# Nanobody substitutions at an interface with vascular endothelial growth factor receptor 3

The target is vascular endothelial growth factor receptor 3 from *Geodia barretti*.

Target sequence: MAVERGSEGYYRVASGKTEKVPVKWMAPESIEDHIYTHKTDVWSFGVTCWEVFTCGAVPYPGLNPLNVPRELKLGRRLERPSSAVCSDEIWSMLLRCWSDDPKDQPNFPTLMEILFNLSGQ

Starting nanobody, numbered sequentially: QVKLEESGGGSVQAGGSLRLSCAASGHISDEYIMGWFRQVPGKEREGVARILSGTGITWYADSVRDRFTISQDNAKNTVYLQMNSLKLEDTAIYYCTLRQVDEDSDSYLELVWGQGTQVTVSS

All structures here are predictions, and the binding outcomes are computed from them rather than measured.

## CDR3 and the target strand

Step 1 makes the substitution L109->I in CDR3. The starting leucine forms a backbone hydrogen bond with V21, in a strand of the target, and rests against target V23, P65 and L66. The variant is predicted to bind better and becomes the incumbent, the design on which further substitutions are made. I109 keeps the backbone bond and trades side-chain contact with target L66 for V21, while binder R99 gains a hydrogen bond to the backbone of target E32. Isoleucine is β-branched and favors an extended backbone, which may steady the pairing of CDR3 with the strand.

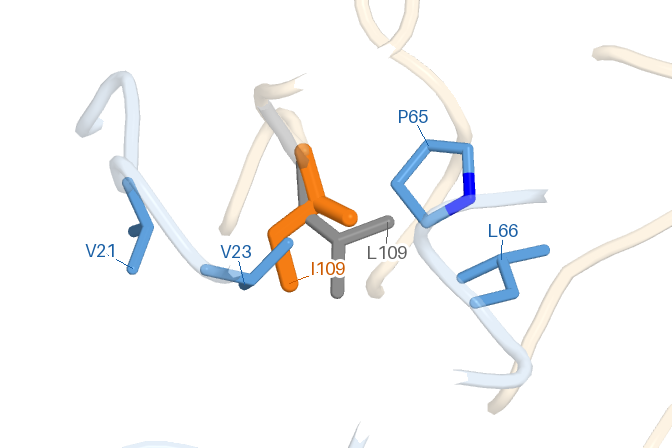
L109->I beside target V21, V23, P65 and L66, with the old side chain in gray, the new one in orange and target residues in blue. Dashes in these pictures mark polar contacts in a single prediction; the description keeps to bonds found in a majority of the models.

Step 2 combines V101->A and E110->H in CDR3, where V101 touches target P65 and L66 and E110 lies against target T18. The pair is predicted to stabilize the complex and is carried forward. A101 retains only P65, and H110 reaches target K20 as well as T18. Binder D102 and Q115 lose their packing against target K20 and S15, respectively. The histidine ring may cover the strand better than glutamate, but neither substitution can be credited alone.

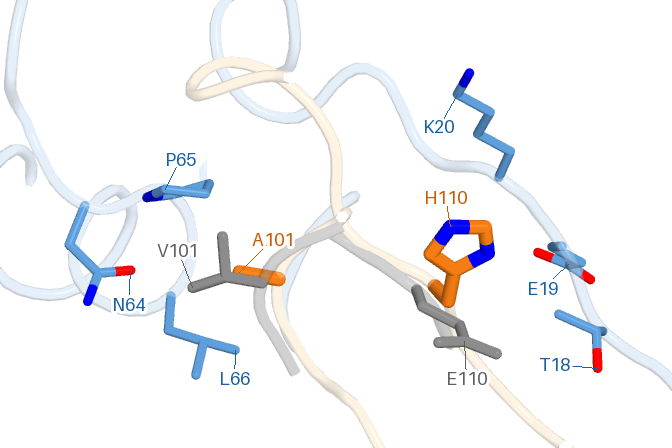
V101->A and E110->H with target T18, K20, P65 and L66.

Step 3 tests S107->N. The serine pairs with the backbone of target V23 and sits against K24 and W25. Predicted binding is essentially unchanged, so the incumbent keeps serine. N107 makes the same contacts, probably because a main-chain hydrogen bond can be supplied by either small polar residue.

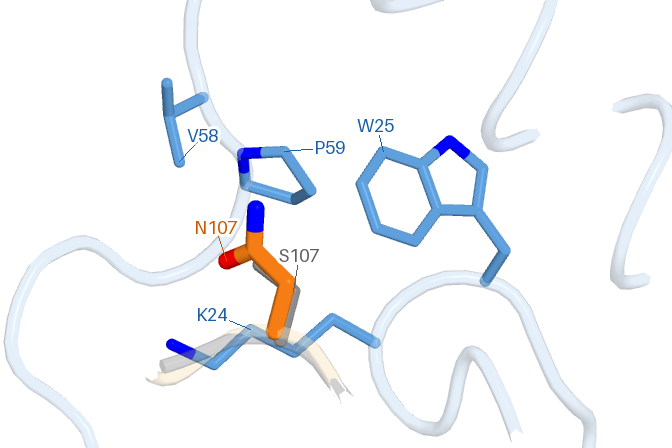
S107->N near target K24, W25, V58 and P59.

## CDR1, CDR2 and the CDR3 backbone

Step 4 introduces E31->H in CDR1 and R50->Y in CDR2. Binder E31 hydrogen-bonds to target N64 and touches L66. R50, though close to the positive target K73, forms salt bridges with target E32 and D33, and also lies along E32 and bonds to its backbone. The variant scores far below the incumbent. H31 only grazes L66, and Y50 keeps just the bond to the E32 backbone. Removing the positive charge that faces the acidic pair is a likely cost, although the losses in CDR1 may contribute.

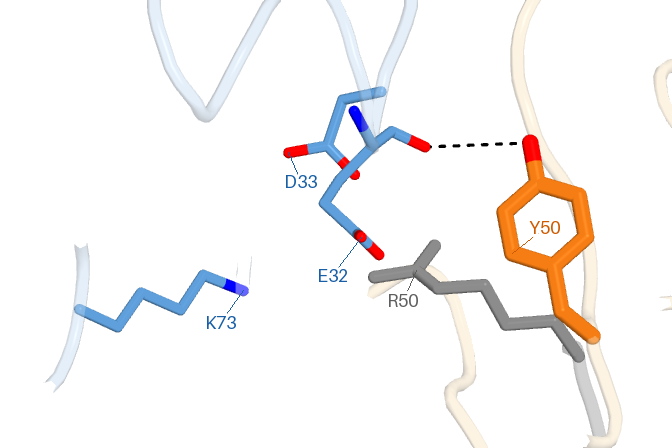
R50->Y with target E32, D33 and K73.

Step 5 pairs H110->R with L111->V. In the incumbent, H110 contacts target T18 and K20, and L111 meets target E19 through both packing and a backbone hydrogen bond. These substitutions are expected to reduce affinity and are dropped. R110 touches only T18. V111 keeps the backbone bond but shifts its packing to target V21, and binder I109 picks up target L66. Arginine may be a poor neighbor for the like-charged K20, though the shorter side chain at 111 could also be responsible.

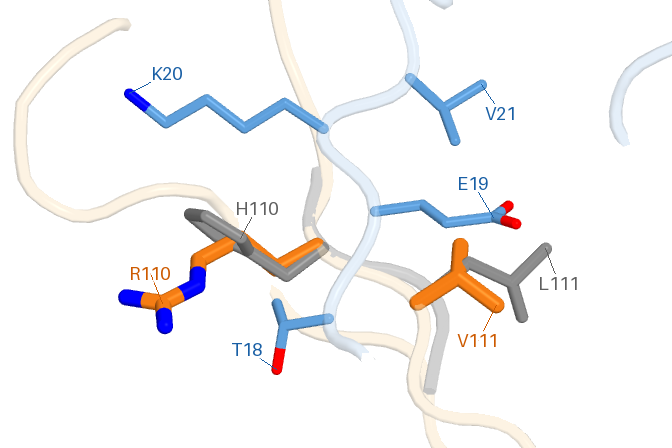
H110->R and L111->V along target T18 to V21, with the old binder superimposed on the new pose.

Step 6 makes I109->P, replacing the residue that bonds to the backbone of target V21 and nestles among V21, V23 and P65. The result is a much poorer predicted binder, with no reliable placement on the target. Proline lacks an amide hydrogen and restricts the backbone, so it probably breaks the strand pairing.

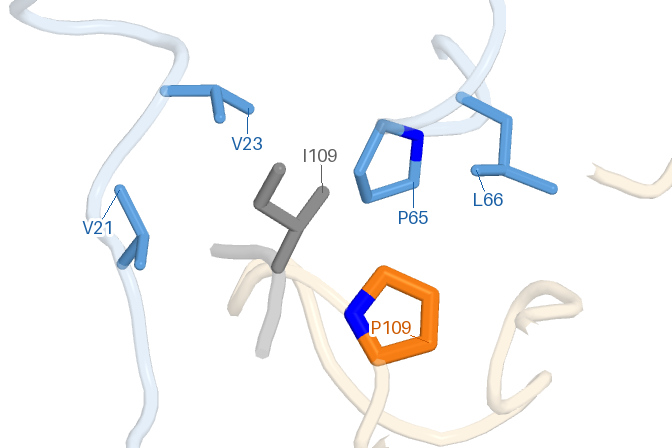
I109->P with target V21, V23, P65 and L66.

Step 7 brings together L52->Y, G54->E and T55->S in CDR2 and S105->N in CDR3. L52 and S105 make only glancing contact with target R70 and P65, respectively, and the other two have no consistent partner. This design scores above the incumbent and replaces it. Y52 brushes target E32, while E54, S55 and N105 make no lasting contact. Binder S107 gains a backbone hydrogen bond with target K24. The substituted residues' own contacts do not explain the gain, which may come indirectly from loop shape.

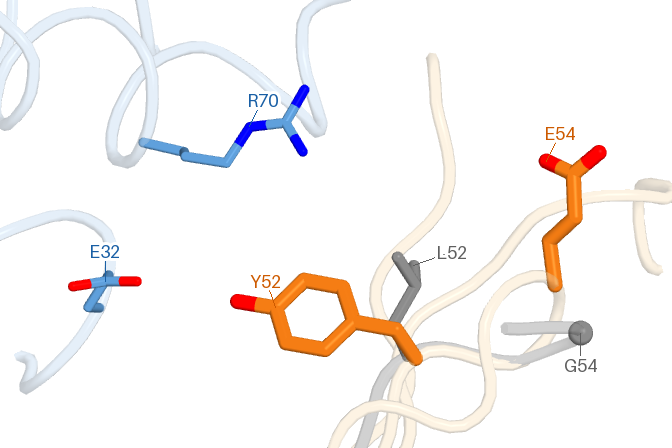
L52->Y and G54->E with target E32 and R70.

## The hydrophobic patch and the acidic pair

Step 8 applies R50->G, Y52->L, S107->I and I109->K. R50 bridges to target E32 and D33, and Y52 lightly touches E32. S107 pairs with the backbone of target V23 and K24 and leans on K24 and W25, while I109 occupies the hydrophobic patch of target V21, V23 and P65. The combination is predicted to destabilize the complex severely, and no dependable binding geometry emerges. Plausible causes include the loss of the arginine's charge and the placement of lysine on a nonpolar surface, but their effects cannot be separated.

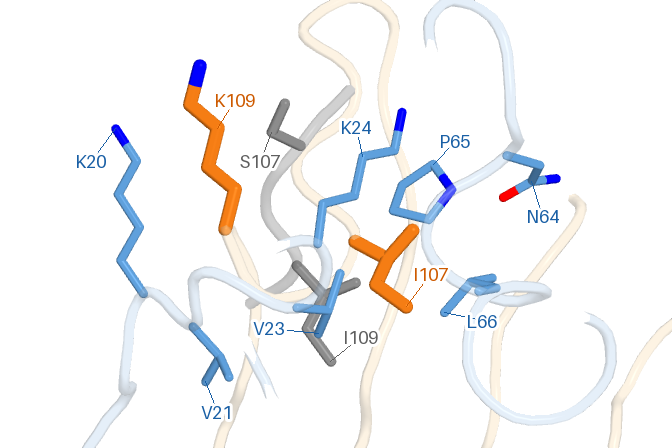
S107->I and I109->K, overlaid on the earlier design's pose, with target V21, V23, K24 and P65.

Step 9 comprises Y32->I, S107->F, I109->S and L111->R. Binder Y32 skims target L66, and the other three run along the target backbone, S107 at V23 and K24, I109 at V21 and L111 at E19. The variant is predicted to bind far worse, and its position on the target is too uncertain to assign contacts. Serine at 109 would leave the hydrophobic patch poorly covered, and the larger residues on either side might disturb the pairing.

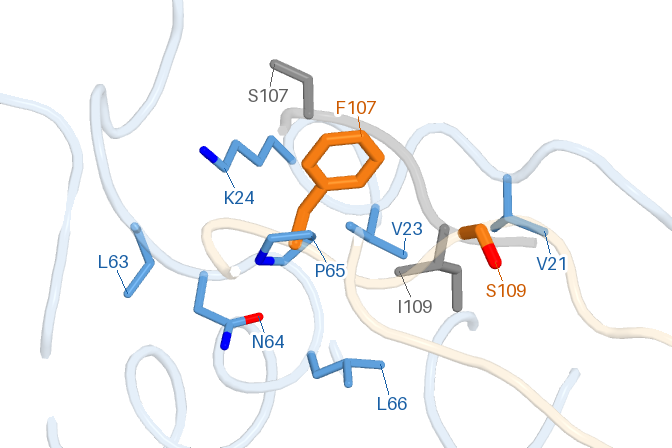
S107->F and I109->S, placed on the earlier design's pose, near target V21, V23, K24 and P65.

Step 10 makes R99->K, Q100->M, I109->L and L111->H, all in CDR3. R99 hydrogen-bonds to the backbone of target I31 and E32, Q100 grazes target L66, I109 covers the hydrophobic patch, and L111 lies on target E19. This is a poorer predicted binder than the incumbent. K99 bonds only to I31, L109 exchanges target V21 packing for L66, and H111 keeps its backbone bond without the packing. Binder R50 also loses its salt bridge to target D33, and binder W113 its hydrogen bond to E19. Lysine may be unable to span neighboring carbonyls as arginine does, and the return to leucine undoes the favorable substitution of step 1.

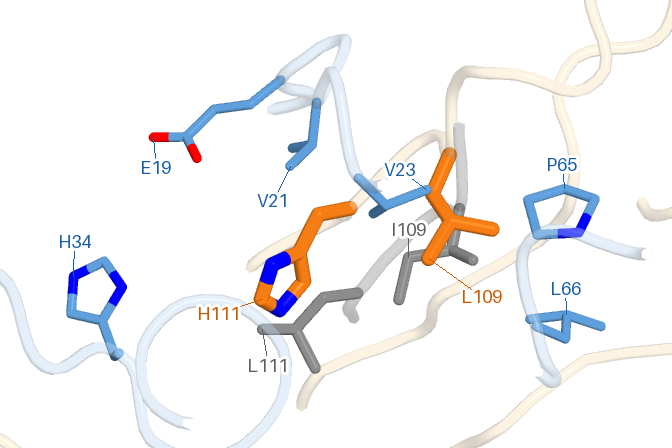
I109->L and L111->H with target E19, V21, V23, H34, P65 and L66.

Step 11 examines Y52->K alone, at a tyrosine that only just reaches target E32. The variant scores level with the incumbent and is not adopted. K52 sits near the like-charged target R70 without evident penalty, which suggests a peripheral position where solvent can screen the charge.

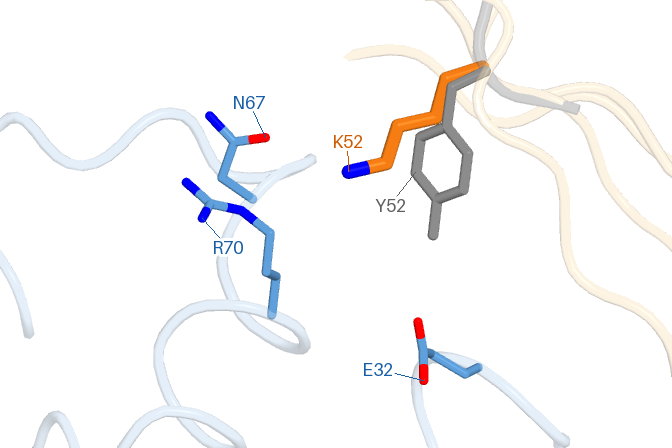
Y52->K near target E32, N67 and R70.

Step 12 combines R50->K, R99->N, S107->N and I109->L. R50 engages the acidic pair, target E32 and D33, and R99 the backbone of target I31 and E32. S107 and I109 pair with the target backbone between V21 and K24. A large reduction in affinity is expected. K50 bridges only to E32, and N99 gives up its hydrogen bonds for a faint contact with target L66. N107 still touches target K24 and W25 but loses its backbone pairing. L109 again moves its packing from target V21 to L66, as binder L111 gains contact with V21. Since asparagine at 107 is tolerated in step 3, the missing arginines and the leucine are the likelier causes, though the substitutions may compound one another.

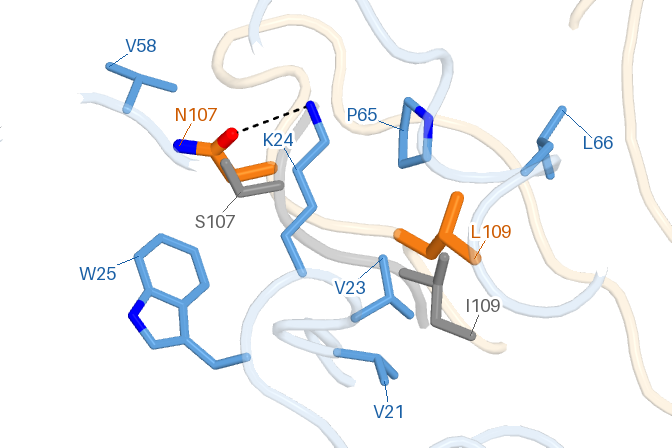
S107->N and I109->L with target V21, V23, K24, W25, P65 and L66.

Step 13 tests I109->V, shortening the side chain that contacts target V21, V23 and P65. No appreciable change in affinity is expected, and isoleucine stays. V109 keeps the backbone bond to V21 and touches V23, P65 and L66. Binder Y52 gains a hydrogen bond to target E32, while S107 loses its bond with target K24. Valine thus makes the same contacts as leucine yet fares like isoleucine, suggesting that β-branching matters more here than side-chain contact with V21.

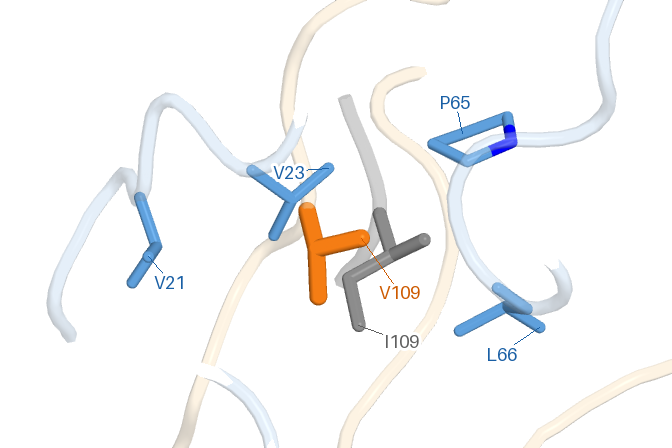
I109->V among target V21, V23, P65 and L66.

Step 14 makes the single substitution R50->H, at the arginine that forms salt bridges with target E32 and D33. It is predicted to destabilize the complex. H50 scarcely reaches E32, and binder F37 loses contact with D33. The hydrogen bonds from R99 to target E32 and from S107 to target K24 also disappear. Binder W59 now engages E32 and Y52 bonds to the backbone of target L66, evidently without making up the difference. Histidine, shorter and mostly neutral, probably cannot serve the acidic pair as arginine does.

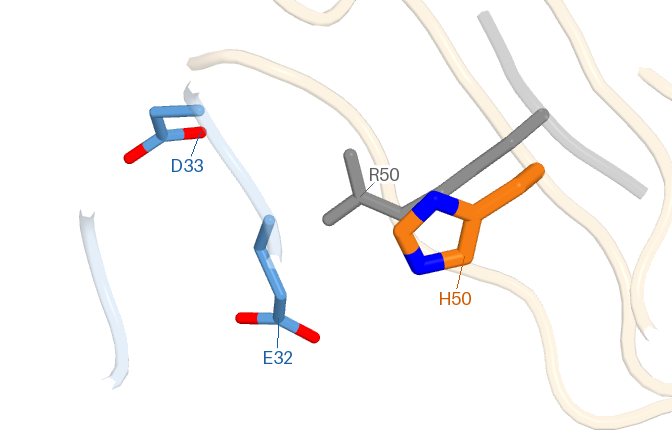
R50->H with target E32 and D33.

## Side chains along the target strand

Step 15 joins Y108->Q with V112->W. Y108 lies across target K20, V21 and P22, and V112 touches target T18. The design is predicted to bind much worse than the incumbent. Q108 retains only V21, and binder S107 loses its backbone bond with target K24. W112 keeps its contact with T18 and adds a hydrogen bond to it, while binder I109 gains target L66 and L111 gains T18 and V21. Loss of the broad aromatic surface at 108 may outweigh these additions, although a cost from the bulky tryptophan cannot be excluded.

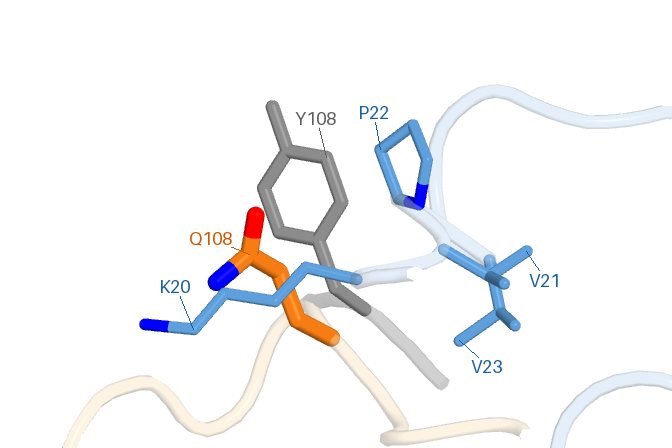
Y108->Q with target K20, V21, P22 and V23.

## The whole interface

The best design is the incumbent from step 7, a far better predicted binder than the starting nanobody, with a confidently modelled interface. It carries L109->I from step 1, V101->A and E110->H from step 2, and L52->Y, G54->E, T55->S and S105->N from step 7.

Final sequence: QVKLEESGGGSVQAGGSLRLSCAASGHISDEYIMGWFRQVPGKEREGVARIYSESGITWYADSVRDRFTISQDNAKNTVYLQMNSLKLEDTAIYYCTLRQADEDNDSYIHLVWGQGTQVTVSS

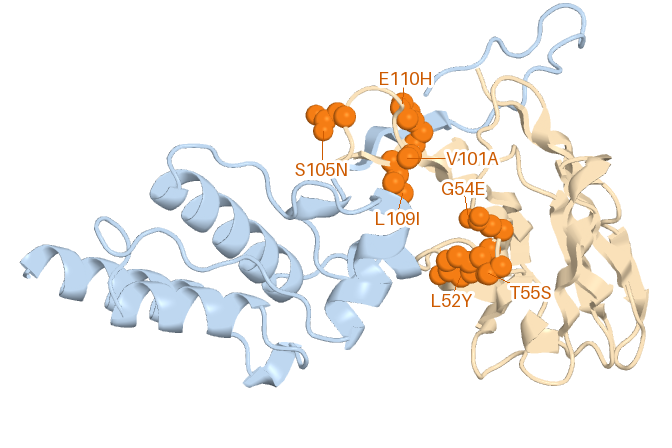
The final complex, with the target in pale blue, the binder in pale orange and side chains that differ from the start as orange spheres.

The predictions favor an extended CDR3 whose residues 107, 109, 111 and 113 pair with the target backbone from K17 to K24. The clearest preference is for a β-branched hydrophobic residue, isoleucine or valine, at binder position 109. A small polar residue suits 107. Evidence from combined substitutions, which is less direct, supports an aromatic ring at 108, histidine at 110 and leucine at 111, with alanine accommodated at 101.

At target I31 to D33, the predictions favor arginine at binder position 50 for the acidic side chains, and probably at 99 for the backbone carbonyls. Nearby position 52 accepts tyrosine or lysine. The designs that fare poorly in prediction replace these arginines, put proline at 109, or include a polar or charged residue at 108, 109 or 111 among their substitutions, so these are the changes to avoid.